# Mutating an antibody against a DUF6572 domain-containing protein

The target is a DUF6572 domain-containing protein from Gammaproteobacteria.

Target sequence: MSIEQIEVIDAIGIDKETNEVVLTISDHLPWDDEHMFLLQDKLNTYLEFIESEQLNDVYPEALNRSVRINITCAYELSEFAFEFVQNVKNLGVNLTYDVLKS

Starting antibody Fv, its heavy chain (HC) and light chain (LC) each numbered sequentially: VH: QVQLQESGPGLVAPSQSLSITCTVSGFFRLLEILNWVRQPPGKGLEWLGMIFIGDKTYYNSALKSRLSISKDNSKSQVFLKMNSLHTDDTARYYCARLRRYRLDYWGQGTTVTVSS VL: DIVLTQSPASLSASVGETVTITCRASGNFDNKLAWYQQKQGKSPQLLVYYASNLADGVPSRFSGSGSGTQYSLKINSLQPDDFGSYYCQHSEYTSSTFGGGTKLEIK

Here is the predicted structure of the unmutated complex.
Amino acid sequence: MSIEQIEVIDAIGIDKETNEVVLTISDHLPWDDEHMFLLQDKLNTYLEFIESEQLNDVYPEALNRSVRINITCAYELSEFAFEFVQNVKNLGVNLTYDVLKS
Amino acid sequence: QVQLQESGPGLVAPSQSLSITCTVSGFFRLLEILNWVRQPPGKGLEWLGMIFIGDKTYYNSALKSRLSISKDNSKSQVFLKMNSLHTDDTARYYCARLRRYRLDYWGQGTTVTVSS
Amino acid sequence: DIVLTQSPASLSASVGETVTITCRASGNFDNKLAWYQQKQGKSPQLLVYYASNLADGVPSRFSGSGSGTQYSLKINSLQPDDFGSYYCQHSEYTSSTFGGGTKLEIK
């Protein structure tokens, strides 16, 4: 699944180094205005999943762990996308991204 | 639970400017895409514009030259400004949340009358 | 810009009847169409999204259908509480458009 399925959690796992539950957004799109809109809707789906009982019900290993959202990007972030991520972090959301090479 | 509440001036003279505030409460992360919609008395709904996080805005093309939408995240507020008012701008003004291609929460609306 | 044409503009029907309201679009937008109900003096409320999905709490006597440029809202077994105005809406991430509305009056 990917960012285009805005109602879906793409992946859940544990980061062994940080002991966090990581919810991954698979982001294959070039950065443009449509993409930013999809990303905001996708993030809201993730935040609702985290803030409800759904995460703990679906993934019991999340209990008593910090939760992080990670965006795995196919493309380097545009300036607007970078500012978006910083704004979301400033609201207190534990958000990271990485950019896949090749 | 998200709550949206509009506040505005009530009565405004023609040629002046309108300023309306939408206060967002009950959700502290402020990842909302807020829309402004108006409804003249006895008439239909008219979309005015929206604001995206990072202050990107989009407007109804017919009204674009007179509209400005902005926000203050520290106050959880979104603002609508409309310049060069006409009596035809008399309407109830709503803010509404856009989520996944639908407006799922609406404020109560605030009535603005443009009259001498 | 998409234009949405609703018909009829107004409609009178009796309790228990079935009514259909239509919304015709000037272009195709991948079924990103919503329907709203607005009762007298109240804010609009979401009824249908993605053309055919009922919003939470909406009675099953409401149904949406359509694709491409033609969409419909059907109300089976009309109840007194269904009195009001109905709007279709197309929403993209950079623009939004409402239909002209349909006023439903109960006889």

Every structure here is predicted, and every binding outcome is computed from those structures rather than measured.

## HC I53R

Q: What happens when arginine replaces HC Ile53 in CDR-H2?

A: Predicted affinity falls sharply, and the starting sequence remains the parent. Isoleucine rests against target Gln40, Phe84 and Asn87. The arginine design cannot be placed reliably on the target, so its contacts are unknown, but a long, charged side chain probably suits this partly aromatic surface poorly.

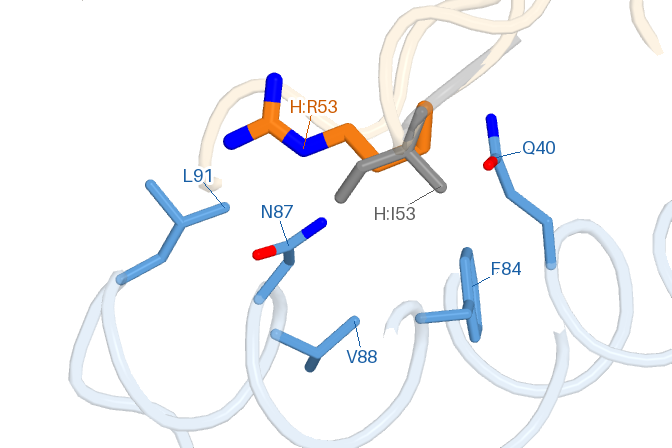
HC I53R near target Gln40, Phe84 and Asn87, with the old side chain gray, the new one orange and target residues blue. Dashes in these pictures mark polar contacts in a single prediction; the text follows the consensus of the predictions, so the two can differ.

## HC K56R + R99L

Q: How does arginine at HC 56 in CDR-H2 combine with leucine at HC 99 in CDR-H3?

A: Predicted affinity holds steady, so neither mutation is kept. HC Arg56 retains lysine's contact with target Phe80 but drops its salt bridge to Asp33. HC Leu99 still touches target Asn44 but cannot reproduce arginine's salt bridge to Glu48, and HC Leu30 leaves target Leu91. These ion pairs appear dispensable here.

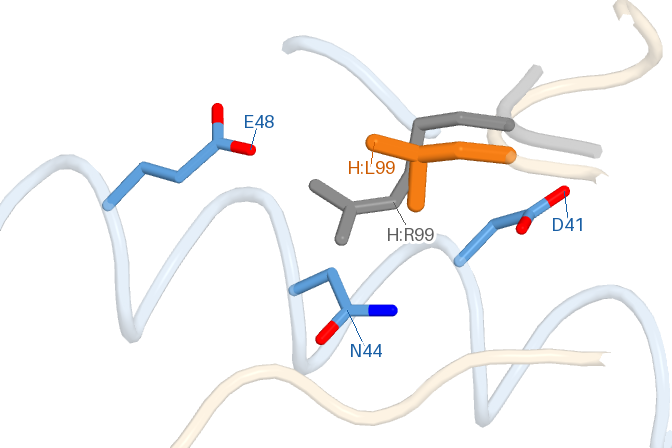
HC R99L beside target Asp41, Asn44 and Glu48.

## HC G54L

Q: What does a leucine do in place of HC Gly54 in CDR-H2?

A: Predicted affinity rises, and this design becomes the parent sequence. Glycine only grazes target Asn87, whereas leucine lies against the helical residues Phe80, Glu83, Phe84 and Asn87. Covering this partly hydrophobic patch likely outweighs the contact that HC Phe52 loses with target Phe84.

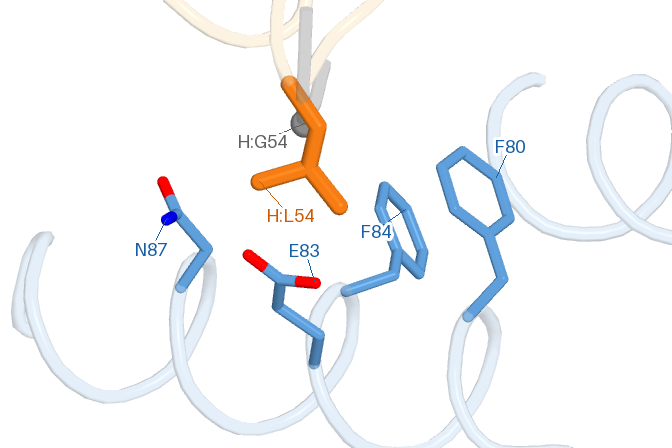
HC G54L with target Phe80, Glu83, Phe84 and Asn87.

## HC L54M

Q: How does methionine compare with leucine at HC 54?

A: The two are about level in predicted affinity, and leucine stays. Methionine preserves the contacts with target Phe80, Glu83 and Asn87, though not Phe84. The patch seems to accept more than one hydrophobic shape.

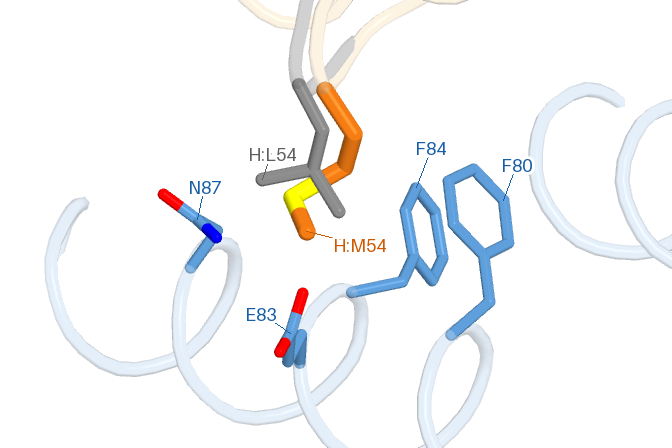
HC L54M with target Phe80, Glu83, Phe84 and Asn87.

## HC F27H

Q: What follows from changing HC Phe27 in CDR-H1 to histidine?

A: Predicted affinity is essentially unchanged, as is the parent sequence. Phenylalanine leans on target Leu47 and Glu51. Histidine gives up Leu47 but adds a hydrogen bond to Glu51, plausibly an even trade of nonpolar for polar contact.

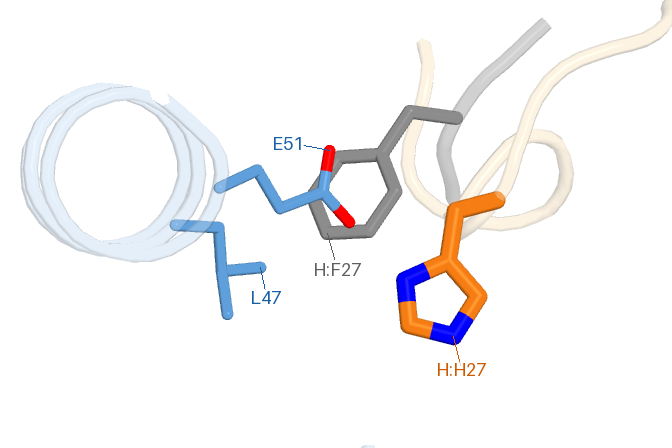
HC F27H next to target Leu47 and Glu51.

## HC R99K

Q: How does the design respond to lysine in place of HC Arg99?

A: Predicted affinity falls, and arginine is retained. Arginine packs against and hydrogen-bonds to target Asn44 while pairing with Glu48. Lysine has the same charge but finds no lasting contact. Neighboring HC Arg100 also trades target Ile6, Glu7 and Thr45 for Glu34 and Leu38, suggesting that position 99 helps seat the loop.

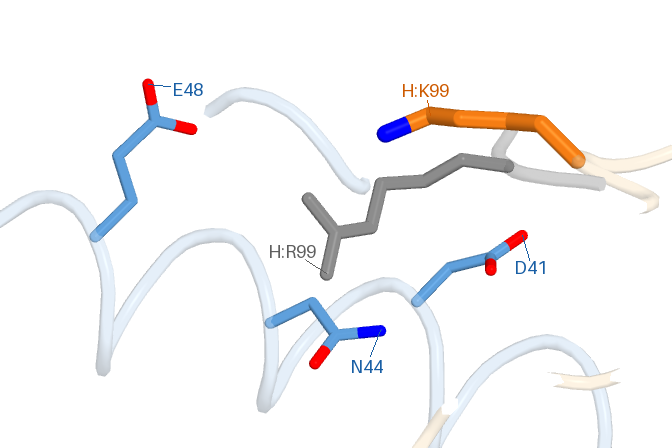
HC R99K near target Asp41, Asn44 and Glu48.

## HC Y101S

Q: What is the effect of shrinking HC Tyr101 in CDR-H3 to serine?

A: Predicted affinity hardly moves, and the mutation is dropped. Tyrosine touches target Ile6 and hydrogen-bonds to Glu34, while serine merely brushes Asp41. The ring's contacts apparently contribute little.

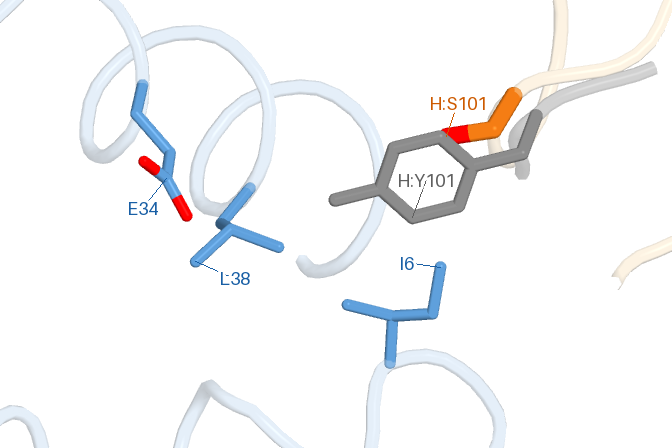
HC Y101S with target Ile6, Glu34 and Leu38.

## LC Y93Q

Q: What about glutamine for LC Tyr93 in CDR-L3?

A: Predicted affinity stays level, so the parent keeps tyrosine. Both side chains lie against target Glu34 and Phe37, which suggests that a long polar residue can cover this spot as well as an aromatic one.

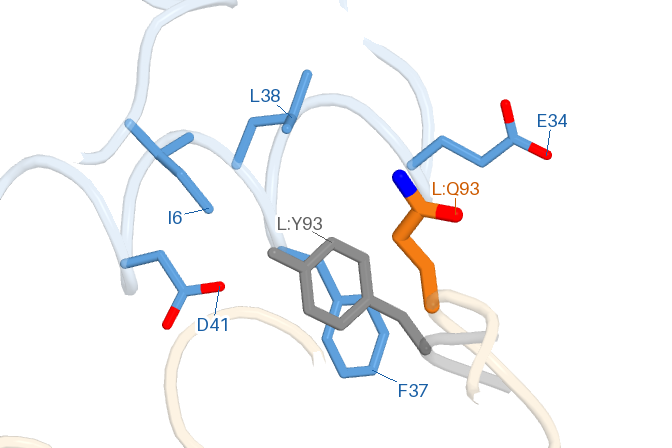
LC Y93Q among target Ile6, Glu34, Phe37, Leu38 and Asp41.

## HC R99G

Q: What happens when HC Arg99 becomes glycine?

A: Predicted affinity falls steeply, and the parent sequence stands. Arginine's contacts with target Asn44 and Glu48 vanish, leaving only a faint touch on Phe37 and Asp41. HC Arg100 also loses its salt bridge to target Glu48, and HC Tyr101 leaves Ile6. Glycine probably both removes an anchor and loosens CDR-H3.

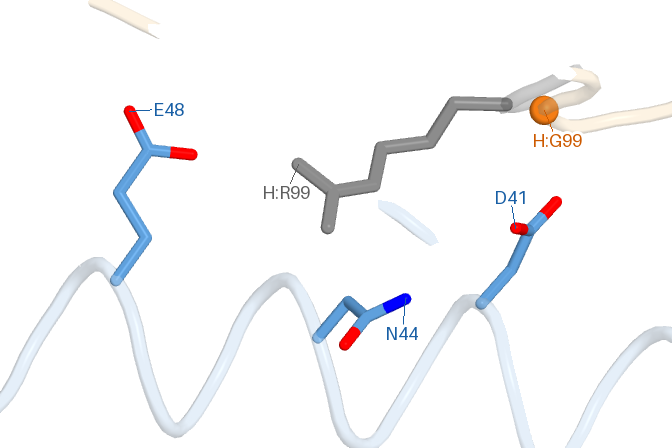
HC R99G near target Asp41, Asn44 and Glu48.

## HC L31N

Q: How does asparagine fare in place of HC Leu31 in CDR-H1?

A: Predicted affinity is about the same, and leucine remains. The backbone here hydrogen-bonds to target Gln40 and Asn44; with asparagine, only the Gln40 bond survives. HC Ile33 also loses target Gln40, but HC Leu30 gains target Leu43, Leu47 and Val88, which may compensate.

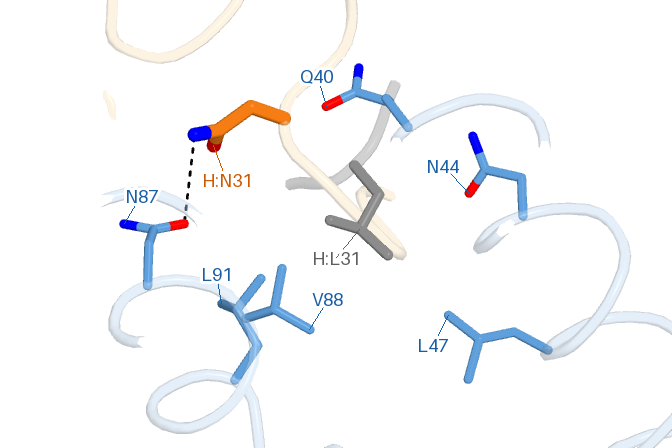
HC L31N with target Gln40, Asn44, Leu47, Asn87, Val88 and Leu91.

## LC Y49S

Q: What does serine do at the framework position LC Tyr49?

A: It leaves predicted affinity about where it was and is not adopted. Tyrosine only skims target Glu7, and serine makes no persistent contact. HC Leu30 gains target Leu47, while CDR-H3 loses packing on Asp41 and Ile6 and the salt bridge from HC Arg102 to Glu7. Those losses seem easily absorbed.

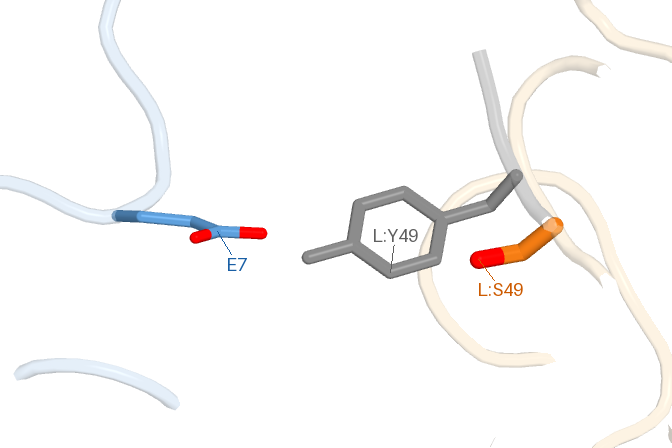
LC Y49S near target Glu7.

## HC F52K

Q: What comes of replacing HC Phe52 in CDR-H2 with lysine?

A: Predicted affinity falls by a large margin, so phenylalanine stays. The ring sits against target Met36 and Phe37, and lysine keeps only Phe37. Placing a charge against these hydrophobic residues, with no salt bridge to offset it, is the likely cost.

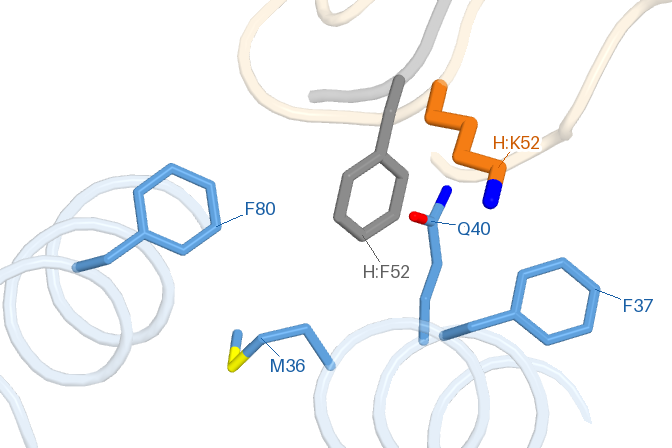
HC F52K with target Met36, Phe37, Gln40 and Phe80.

## HC L54F + R99N

Q: How do phenylalanine at HC 54 and asparagine at HC 99 work together?

A: Predicted affinity shows no clear change, and neither is carried forward. HC Phe54 keeps target Phe80 and Phe84, exchanging Glu83 and Asn87 for Met36. HC Asn99 hydrogen-bonds to target Asn44 and Glu48. The salt bridge to Glu48 passes from HC Arg99 to HC Arg97, though HC Asp104 brings a like charge close by. Gains and losses may cancel.

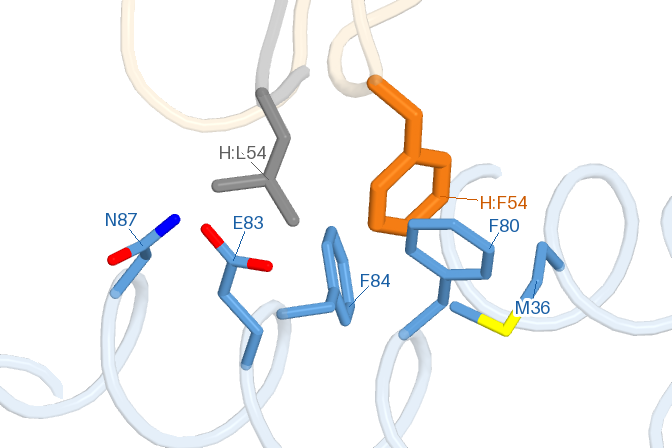
HC L54F with target Met36, Phe80, Glu83, Phe84 and Asn87.

## HC F28Y + R100Y

Q: What happens with tyrosines at HC 28 in CDR-H1 and HC 100 in CDR-H3?

A: Predicted affinity is roughly flat, and the parent is unchanged. HC Tyr28 keeps target Leu47 but loses Val93. HC Tyr100 retains target Ile6 and the backbone hydrogen bond to Asp41, shedding arginine's contacts with Glu7, Thr45 and Glu48. HC Tyr101 also leaves Ile6. The contacts alone do not explain why so much loss costs so little.

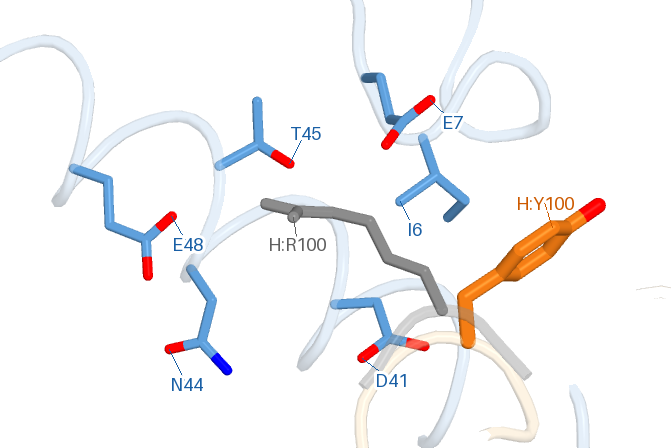
HC R100Y among target Ile6, Glu7, Asp41, Asn44, Thr45 and Glu48.

## HC R100G

Q: What if HC Arg100 has its side chain removed altogether?

A: Predicted affinity again holds, and the parent keeps arginine. Glycine loses all of arginine's side-chain contacts but, like tyrosine, preserves the backbone hydrogen bond to target Asp41. HC Arg97 picks up target Glu48, and the HC Ile53 backbone bonds to Gln40. At position 100, the backbone seems to matter more than the side chain.

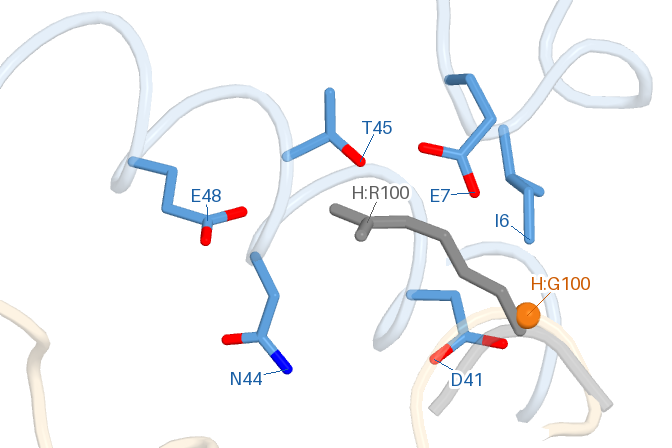
HC R100G among target Ile6, Glu7, Asp41, Asn44, Thr45 and Glu48.

## LC Y49H

Q: How does histidine compare with tyrosine at LC 49?

A: There is little to separate them in predicted affinity, so tyrosine stays. Each only grazes target Glu7. CDR-H3 loses the same contacts with target Ile6, Glu7 and Asp41 as it does with serine, again suggesting that they are expendable.

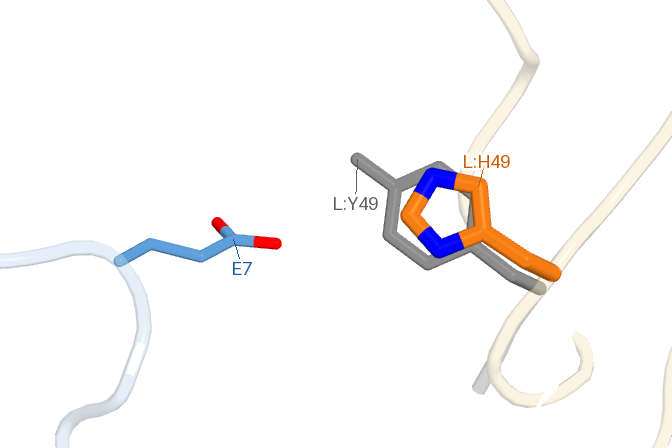
LC Y49H near target Glu7.

## HC R99L + LC T94L

Q: What do leucines at HC 99 in CDR-H3 and LC 94 in CDR-L3 do together?

A: Predicted affinity rises, and both enter the parent sequence. HC Leu99 packs against target Asp41 and Asn44, replacing arginine's hydrogen bond to Asn44 and salt bridge to Glu48. Neither threonine nor leucine at LC 94 holds a stable contact in these models, and HC Leu54 loses target Phe84.

The contacts do not clearly account for the gain. HC R99L made no difference alongside HC K56R on an earlier parent, and neither of these leucines is tested alone, so neither can take the credit.

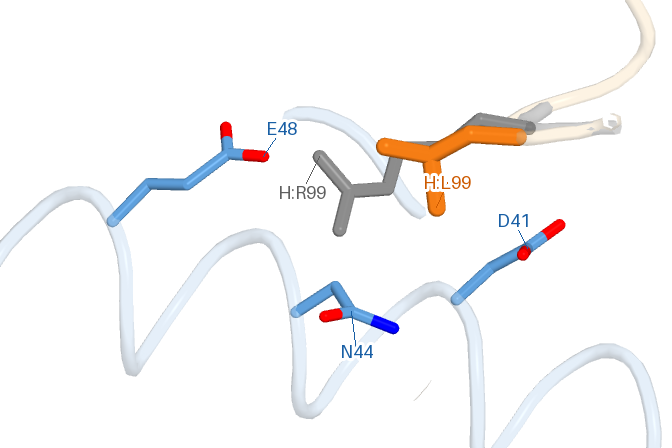
HC R99L beside target Asp41, Asn44 and Glu48.

## HC F52L

Q: What comes of replacing HC Phe52 with leucine?

A: Predicted affinity rises, making this the new parent sequence. Leucine keeps target Phe37 and Gln40 and releases Met36. HC Ile53 trades target Met36 and Phe80 for Asn87 and a backbone hydrogen bond to Gln40, while HC Ile33 gains Asp41 and HC Tyr58 loses Phe37. A smaller side chain that, unlike lysine, is still nonpolar may let CDR-H2 settle more snugly.

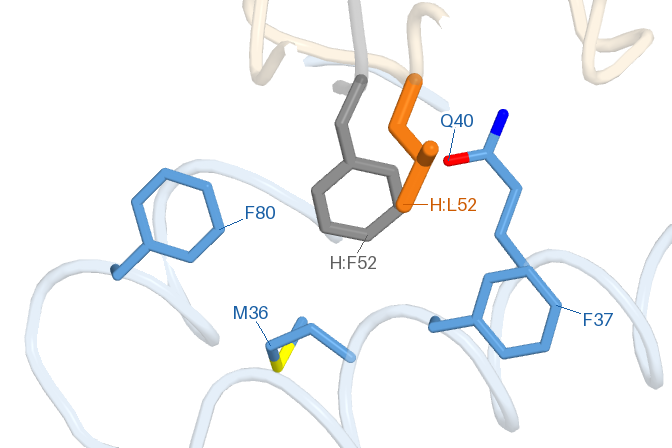
HC F52L with target Met36, Phe37, Gln40 and Phe80.

## The resulting antibody

The best design carries HC F52L + G54L + R99L and LC T94L. Its predicted affinity is far above that of the starting antibody, and its interface is modelled with confidence. In this model, LC Leu94 does reach the target, resting against Asp33 and Glu34.

Final sequence: VH: QVQLQESGPGLVAPSQSLSITCTVSGFFRLLEILNWVRQPPGKGLEWLGMILILDKTYYNSALKSRLSISKDNSKSQVFLKMNSLHTDDTARYYCARLLRYRLDYWGQGTTVTVSS VL: DIVLTQSPASLSASVGETVTITCRASGNFDNKLAWYQQKQGKSPQLLVYYASNLADGVPSRFSGSGSGTQYSLKINSLQPDDFGSYYCQHSEYLSSTFGGGTKLEIK

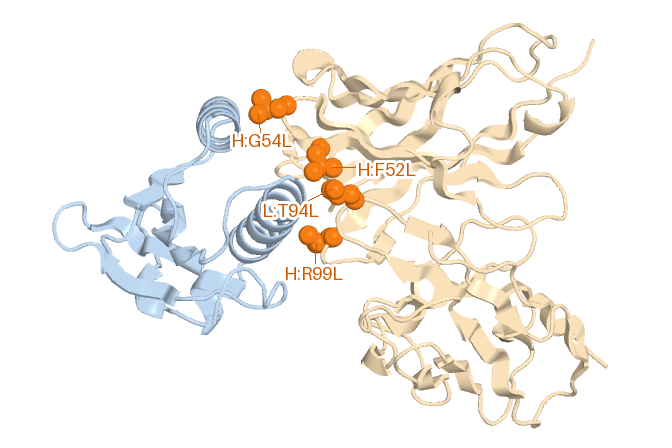
The final complex, with the target pale blue, the antibody pale orange and side chains that differ from the start as orange spheres.

## What this target wants from a binder

The predictions favor a hydrophobic CDR-H2 against the target's helices: leucine at HC 52 on Phe37 and Gln40, isoleucine at HC 53 on Gln40, Phe84, Asn87 and Val88, and leucine or methionine at HC 54 on the patch around Phe80.

In CDR-H3, they favor a side chain at HC 99 that stays on target Asn44. Arginine does so, as do leucine and asparagine in paired mutations, and the best design combines leucine there with leucine at LC 94. Backbone hydrogen bonds from HC 31 to target Gln40 and from HC 100 to target Asp41 persist through substitutions at those positions and look worth preserving. The side chains at HC 27, 31, 100 and 101 and LC 49 and 93 tolerate the changes tried.

Although the target surface is acidic, the models give little reward for individual salt bridges. The choices they disfavor are lysine at HC 52, arginine at HC 53, an unfilled space at HC 54, and lysine or especially glycine at HC 99.